The target is a bacterial thioredoxin, a member of a family of small proteins known for thiol-disulfide exchange. The site is a patch of strands and neighbouring loops, where glycines and hydrophobic side chains lie beside charged ones.

Target sequence: MRKIILALSLLASCALAELKWAPSYDAALAQAKKEKKKVMVMLSKEGCPACEYMSDIVFEEKMVVSEVEKSYVPVHIDVHNDFVPEGLGYIGTPTFHFLDASGKKLGRYDGGANVPTFMGVLGKYKK

The starting design is a helical minibinder of 65 residues: DPDFDFMSPQEIFDYLVELGEQEGLSEEEAEEILDEFLAEKGPEYEDNKQPYRDDFREFLRKKRA

Predicted starting complex, target first:
């Protein structure tokens, strides 16, 4: 019974990987200030295959979710349907902007990335 | 000169950073100035990215003057 309980606990831990997207850019900055984190803005648009790859594959990976939630407050902005904050320029989508809690730009990453590449990007701006 | 219609946003970004480096900037300086340029130019390039090259060269010249 004790060994079965331990196995069930491990399985339950593996089943709960999911990003908690902030409801707006201003909410992300406020949360980042409270939690002493950075902000990760994802600019996207409808019908963007690389945006779908990030959402469907990369952000479903537990190591990615864990690293984002440890160091960042994520927020998703659709460049056609949402207000895009001033100063967050893009060539195409997806575009990631990394900011501190005051809204100072720390860096950016243009385009999609596989898991190993995106983990490297996340490591660059977390400090 | 490469045709931006056949390049990803990441490839275009990297190419423009390289243009800044050719003008004597460090990678970090070029990235910062390019980020500033993209913030000022907004969505007018969404349907046509070809002007980015000459417009960024002009932006660099003004920043360094």
């Amino acid at each position: 019974m004790r060994k079965i309980i331990l196995a069930l606990s491990l399985l339950a831990s593996c089943a709960l990987a999911e990003l908690k997207w902030a409801p707006s850019y201003d909410a992300a900055l406020a949360q980042a200030k409270k939690e002493k984190k950075k902000v990760m803005v994802m600019l996207s648009k409808e019908g963007c295959p690389a945006c779908e790859y990030m959402s469907d594959i990369v952000f479903e990976e537990k190591m990615v979710v864990s690293e984002v939630e440890k160091s960042y407050v994520p927020v998703h902005i659709d460049v056609h349907n949402d207000f895009v904050p001033e100063g967050l320029g893009y060539i195409g989508t997806p575009t990631f902007h990394f900011l501190d809690a005051s809204g100072k730009k720390l860096g950016r990453y243009d385009g999609g990335a596989n898991v190993p590449t995106f983990m490297g990007v996340l490591g660059k701006y977390k400090k | 000169d490469p045709d931006f219609d056949f390049m990803s946003p990441q490839e275009i970004f990297d190419y423009l950073v390289e243009l800044g480096e050719q003008e004597g900037l460090s990678e970090e300086e070029a990235e910062e100035i390019l980020d500033e340029f993209l913030a000022e130019k907004g969505p007018e390039y969404e349907d046509n990215k070809q002007p980015y090259r000459d417009d960024f060269r002009e932006f660099l010249r003004k920043k360094r003057a």

All structures and changes in binding described here are computed predictions, with nothing measured in the lab. Each variant is made from the best design so far and compared with it, and substitutions are always in the binder.

## Variant 1: L25A

Q: Is L25A something I'd regret ordering, as far as binding goes?

A: Not really; predicted binding is about the same. Position 25 lies in a binder loop, where neither leucine nor alanine keeps a lasting contact with the target. Elsewhere, binder P9 and L38 gain packing against target D110 and G89, respectively, while binder D35 loses its packing against target K105 and R108. The starting design stays.

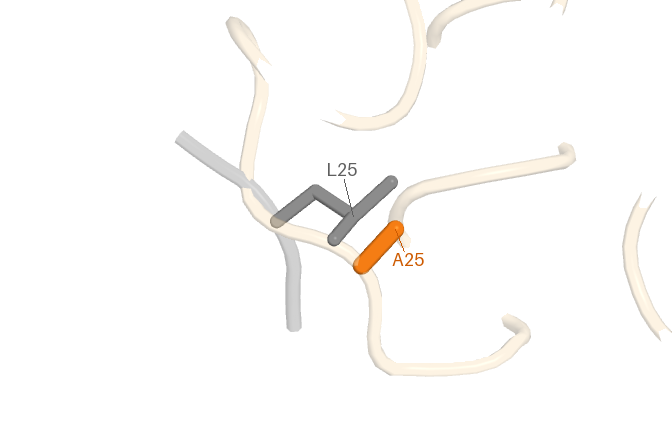
Close-up of L25A, with the old side chain gray and the new one orange; target residues, blue in close-ups, are too distant to appear here. Only one of the repeated predictions is pictured each time, with dashes for its possible hydrogen bonds; the discussion ignores those that don't recur across predictions.

## Variant 2: E46L

Q: Is E46L expected to increase the binder's affinity for the target?

A: No; a decrease is expected. E46, on the binder's second helix, rests against target H80 and hydrogen-bonds to it. With leucine, the binder cannot be placed reliably, so its new contacts are unknown. A leucine side chain cannot form that hydrogen bond, which may explain the loss. E46 stays.

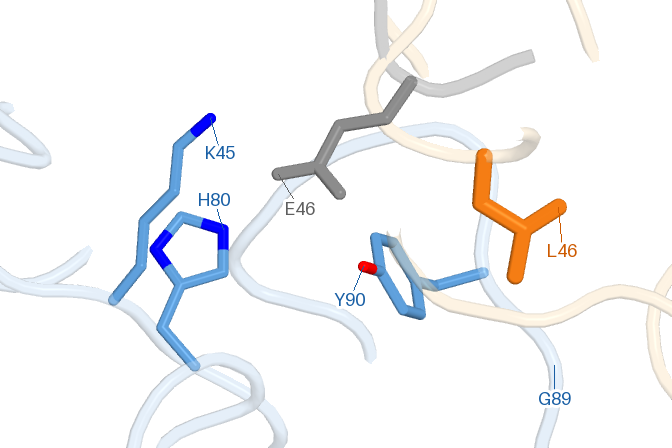
E46L with target K45, H80, G89 and Y90.

## Variant 3: A39T

Q: With A39T, is binding tightened or loosened?

A: Loosened, and greatly, by the look of the prediction. A39, also on the second helix, sits against target G87, and the threonine variant has no dependable modelled arrangement. Packing against glycine means approaching the target's backbone closely, so a branched side chain with a hydroxyl group may be hard to accommodate. Alanine is kept.

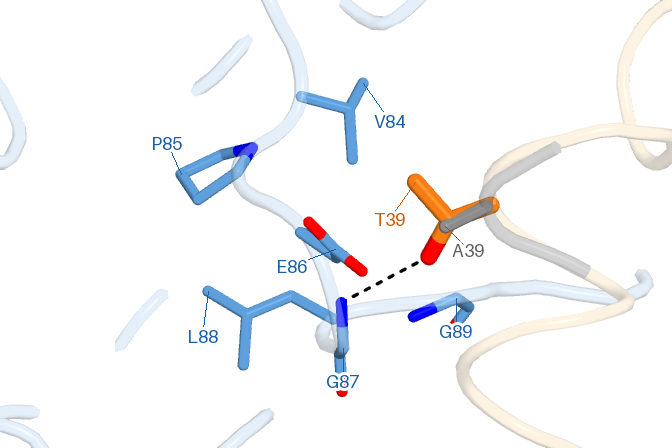
A39T, with the old binder laid onto the new pose, beside target residues V84 to G89.

## Variant 4: D35I

Q: Is the effect of D35I on affinity positive, negative, or null?

A: Negative, with a large predicted drop. Binder D35, on the second helix, packs against target K105 and R108 and forms salt bridges with both. With isoleucine, the binder's position on the target becomes uncertain. The likely reason is that these positively charged residues lose their negative partner and face a hydrocarbon instead. D35 stays.

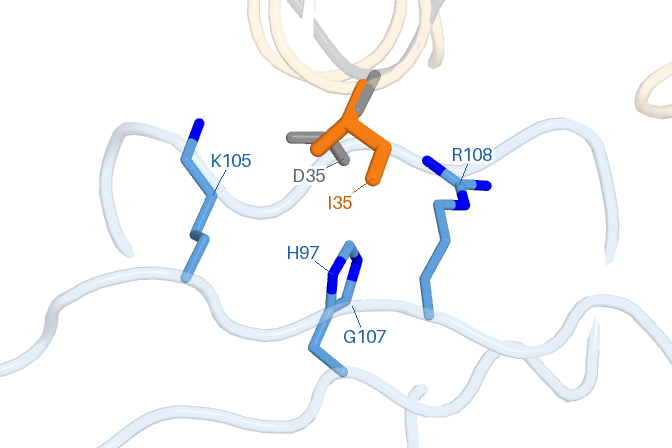
D35I with target H97, K105, G107 and R108.

## Variant 5: L38N

Q: How would L38N change the interaction with the target?

A: It is predicted to weaken it severely. L38 on the second helix meets target I91, a hydrophobic side chain also contacted by binder P9, I12, F13, K49 and Y52. The variant yields no trustworthy complex to inspect. Asparagine is both short and polar, so it may give up leucine's packing without reaching a hydrogen-bond partner in return. The substitution is dropped.

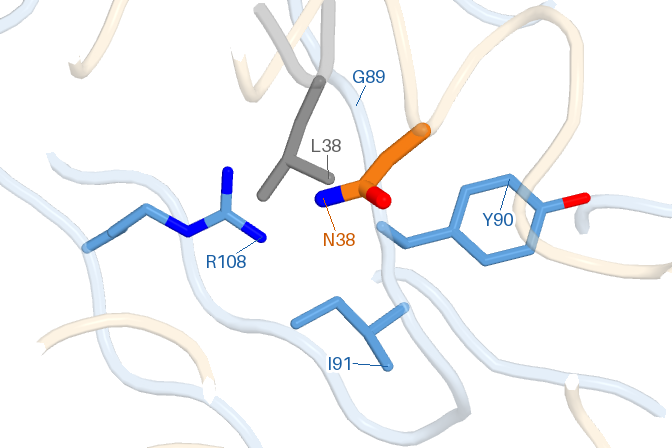
L38N with target G89, Y90, I91 and R108.

## Variant 6: A39V

Q: Does A39V leave binding unchanged?

A: No, predicted binding goes down. Valine still touches target G87, as alanine does, but other contacts shift. Binder Q10 trades its hydrogen bond to target Y109 for a backbone one with target D110, which binder P9 now also touches, and binder D35 stops packing against target R108. Together with A39T, this suggests that extra bulk at position 39 nudges the binder out of place. Alanine stays.

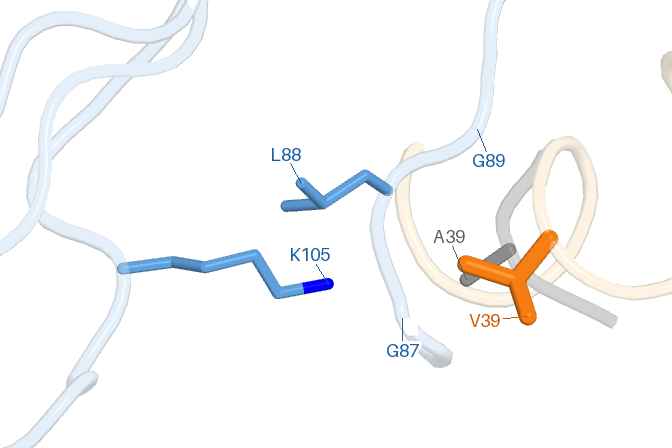
A39V with target G87, L88, G89 and K105.

## Variant 7: L38G/E46K

Q: Would I regret ordering L38G/E46K?

A: Probably; modelled binding gets far worse, and the binder's placement is too uncertain to read contacts from. Glycine removes the side chain that meets target I91 and tends to destabilize helices. Lysine reverses the charge of the residue that hydrogen-bonds to target H80, near the positive target K45. Either could do harm, and this pair cannot separate them. Neither is kept.

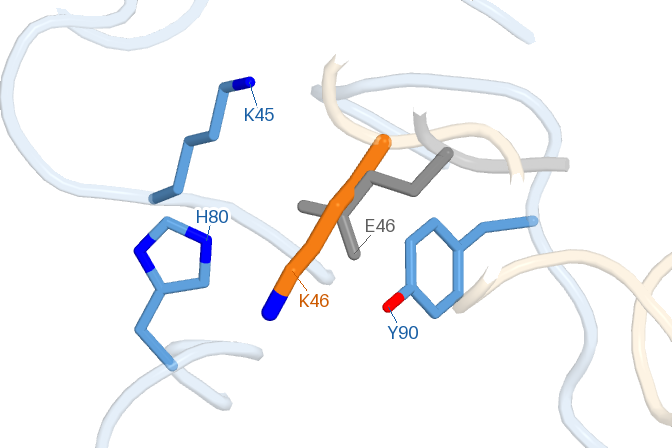
E46K with target K45, H80 and Y90.

## Variant 8: P9L

Q: Is P9L expected to raise affinity for the target?

A: Yes, an increase is expected. P9, on the binder's first helix, touches target I91 and G92. Leucine keeps those contacts and extends to target T93, D110 and G111, so its longer nonpolar side chain probably fills space that proline cannot reach. Binder Q10 and L38 also gain packing against target Y109 and G89, respectively, and binder Y52 gains a hydrogen bond to the backbone of target Y90. P9L is carried forward.

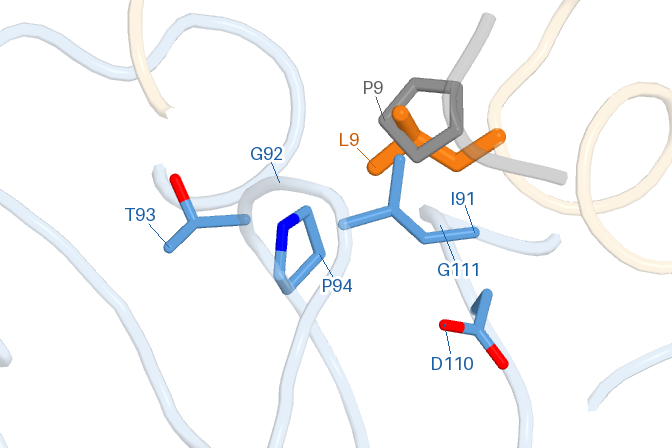
P9L with target I91, G92, T93, P94, D110 and G111.

## Variant 9: Q22S

Q: Does Q22S tighten or loosen binding?

A: It loosens it, according to the prediction. Neither glutamine nor serine at this first-helix position stays in contact with the target. Elsewhere, binder P43 comes to rest against target Y90, while binder Y52 loses its hydrogen bond to that residue's backbone. The contacts offer no direct explanation, though serine's lower preference for helices could contribute. Q22 stays.

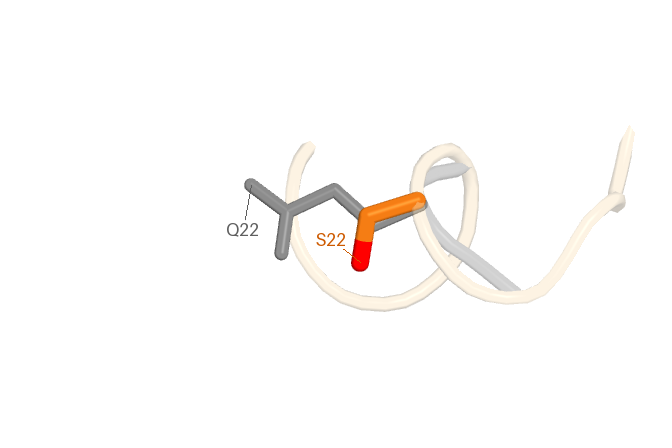
Q22S, with no target residue near enough to be drawn.

## Variant 10: Y52I

Q: Is the effect of Y52I on affinity positive, negative, or null?

A: Positive, and the predicted gain is large. Y52, on the binder's third helix, packs against target I91 and hydrogen-bonds to the backbone of target Y90, whereas isoleucine only grazes I91. Binder F13 and L38 also lose contact with I91, and L38 with target G89. In exchange, binder P43 meets Y90 and binder K49 hydrogen-bonds to the backbone of I91.

Isoleucine's own contacts do not explain the gain. Removing the bulky ring may let its neighbours settle better against this target loop. Y52I joins P9L in the best design so far.

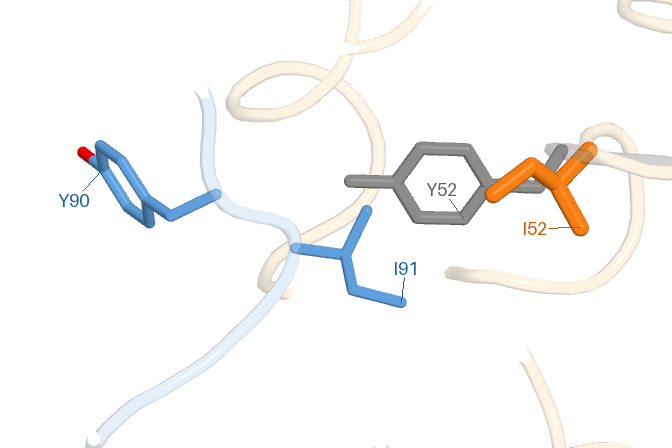
Y52I with target Y90 and I91.

## Variant 11: Q10Y

Q: How would Q10Y change the interaction with the target?

A: It likely wouldn't; computed binding is about the same. In the best design so far, Q10 on the first helix lies against target Y109 and hydrogen-bonds to the backbone of target D110 through both its side chain and its own backbone. Tyrosine keeps the packing and the bond between backbones, suggesting that the side-chain bond is dispensable. Q10 is retained.

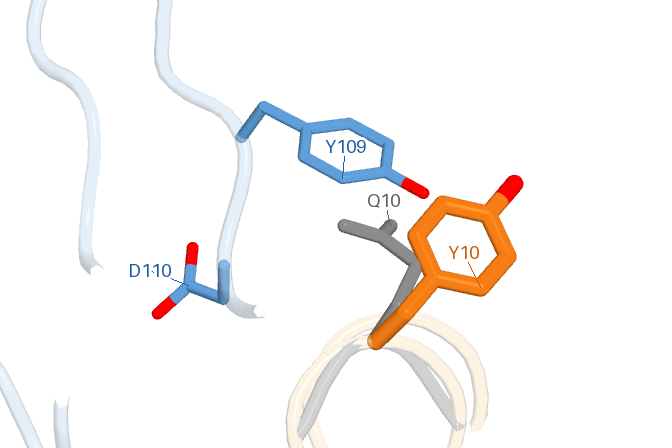
Q10Y with target Y109 and D110.

## Variant 12: L38Q/P43S

Q: Does L38Q/P43S leave binding unchanged?

A: Yes, essentially unchanged in the prediction. Binder L38 now lies against target R108. Glutamine keeps that contact, adds target G89 and I91, and hydrogen-bonds to target R108, D110 and the backbone of I91. Further along the second helix, serine preserves proline's packing against target Y90 and adds a backbone hydrogen bond with it. Binder I52 also moves into fuller contact with I91.

Polar groups must shed water to bond with each other, which may be why the added bonds bring no net gain; the substitutions could also offset one another. Neither is carried forward.

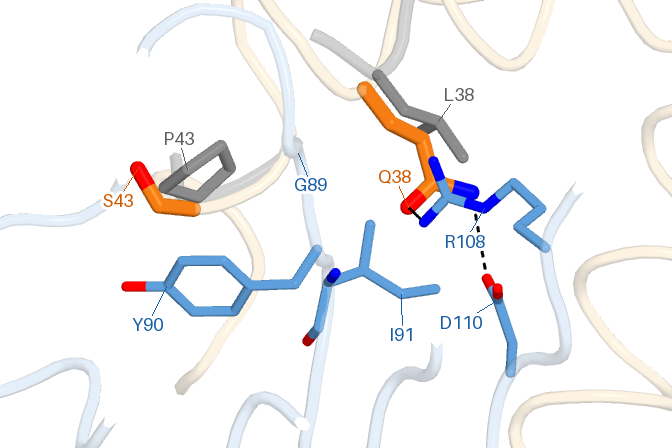
L38Q/P43S with target G89, Y90, I91, R108 and D110.

## Variant 13: A39S/E46L

Q: Is A39S/E46L an order I'd regret, binding-wise?

A: Probably; predicted binding is far worse. Before the change, binder A39 touches target G87, while binder E46 forms a salt bridge with target K45 and a hydrogen bond with target H80. Afterwards, no reliable bound arrangement emerges. Leucine can make neither polar interaction and is already unfavorable alone in variant 2. Serine's share is unknown, since it is not tested alone. Both are dropped.

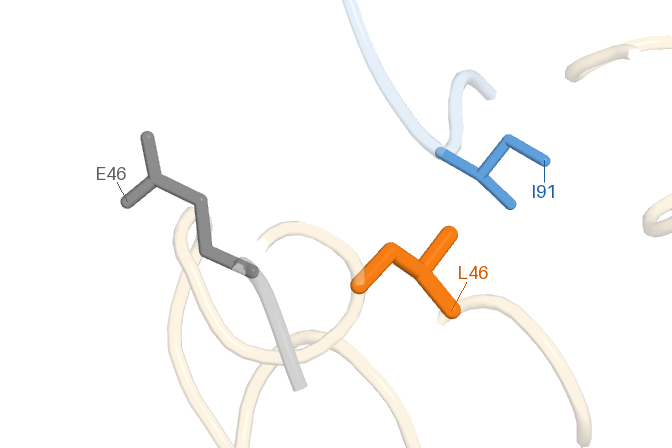
E46L, with the old binder laid onto the new pose, and target I91.

## Variant 14: Q10E/Y45L

Q: Should we expect Q10E/Y45L to increase affinity?

A: No; a decrease is expected. Glutamate at binder position 10 keeps the packing against target Y109 and adds a hydrogen bond to it. The bond between backbones at target D110 survives, but the side-chain bond there goes. On the second helix, binder Y45 packs against target I91, which leucine hardly reaches, although binder E46 and I52 gain contact with it.

A negative charge near D110 or the loss of the aromatic ring could be responsible, and neither is isolated. The pair is not kept.

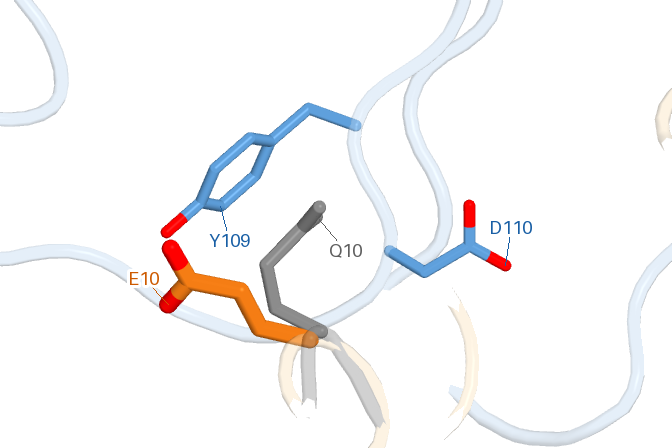
Q10E with target Y109 and D110.

## Variant 15: L25A/I52L

Q: With L25A/I52L, is binding tightened or loosened?

A: Tightened, going by the prediction. Binder loop position 25 still has no persistent contact with the target. At position 52, leucine packs against target I91, which isoleucine only brushes. Leucine branches farther from the backbone and suits a helix better, so it may fit more easily. The neutral result for L25A in variant 1 points toward I52L, but that is a different background, so the credit remains uncertain. Both are carried forward.

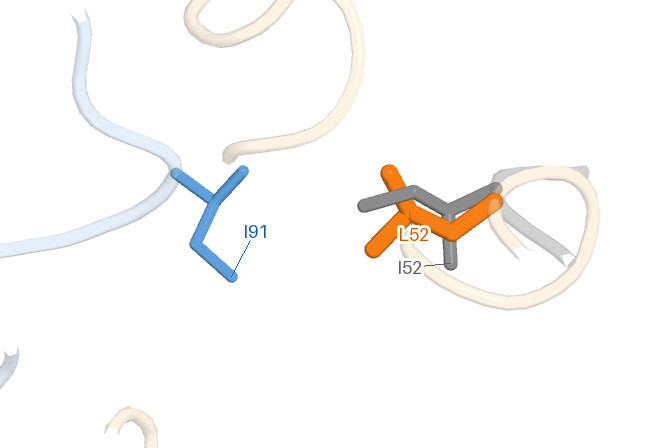
I52L with target I91.

## Variant 16: F13Q

Q: Is the effect of F13Q on affinity positive, negative, or null?

A: Negative, as modelled. F13, on the binder's first helix, lies against target R108 and D110. Glutamine replaces this packing with a hydrogen bond to R108. Binder Q10 also loses its backbone bond with D110, and binder D35 and L52 lose packing against target K105 and I91, respectively. A flat aromatic ring can pair well with arginine, and here it may also steady the wider interface. F13 stays.

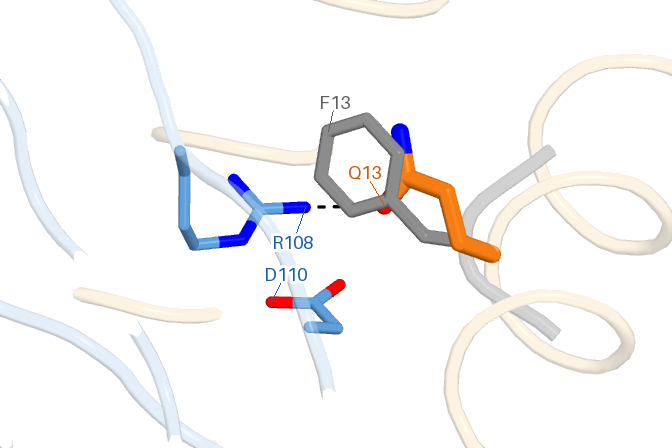
F13Q with target R108 and D110.

## What this target wants

The best design overall is variant 15, which differs from the start by P9L/L25A/Y52L. It is predicted to bind far better than the starting design, and its interface is modelled with confidence.

Final sequence: DPDFDFMSLQEIFDYLVELGEQEGASEEEAEEILDEFLAEKGPEYEDNKQPLRDDFREFLRKKRA

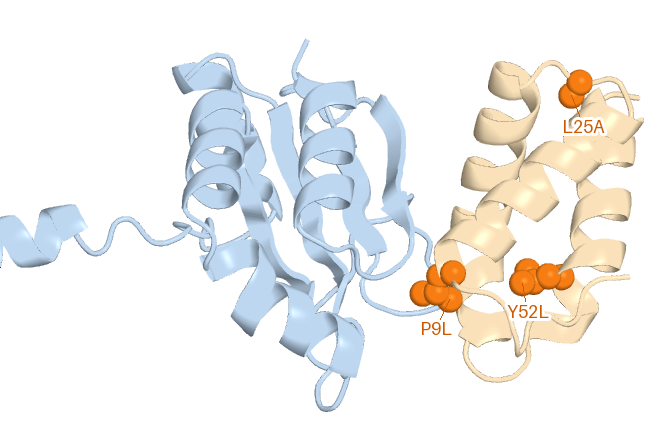
The whole final complex, with the target pale blue, the binder pale orange and the side chains that differ from the start as orange spheres.

The predictions favor nonpolar packing around target I91 and its loop. Binder L9 spans from that loop to target D110 and G111, while binder I12, K49 and L52 gather against I91, with K49 also bonding to its backbone. At position 52, an aliphatic side chain is favored over tyrosine. Binder P43 rests against target Y90, and the ring of binder F13 covers target R108 and D110. Binder position 10 bonds to D110 through its backbone and accepts either glutamine or tyrosine.

On the second helix, the predictions favor acidic residues at 35 and 46, facing target K105 and R108 in the first case and target K45 in the second, and a small alanine at 39 against target G87. They argue against hydrophobic replacements for those acids, branched side chains at 39, asparagine at 38, glutamine at 13 and serine at 22, even though that last position lies off the interface. Extra hydrogen bonds alone are no assurance of better predicted binding.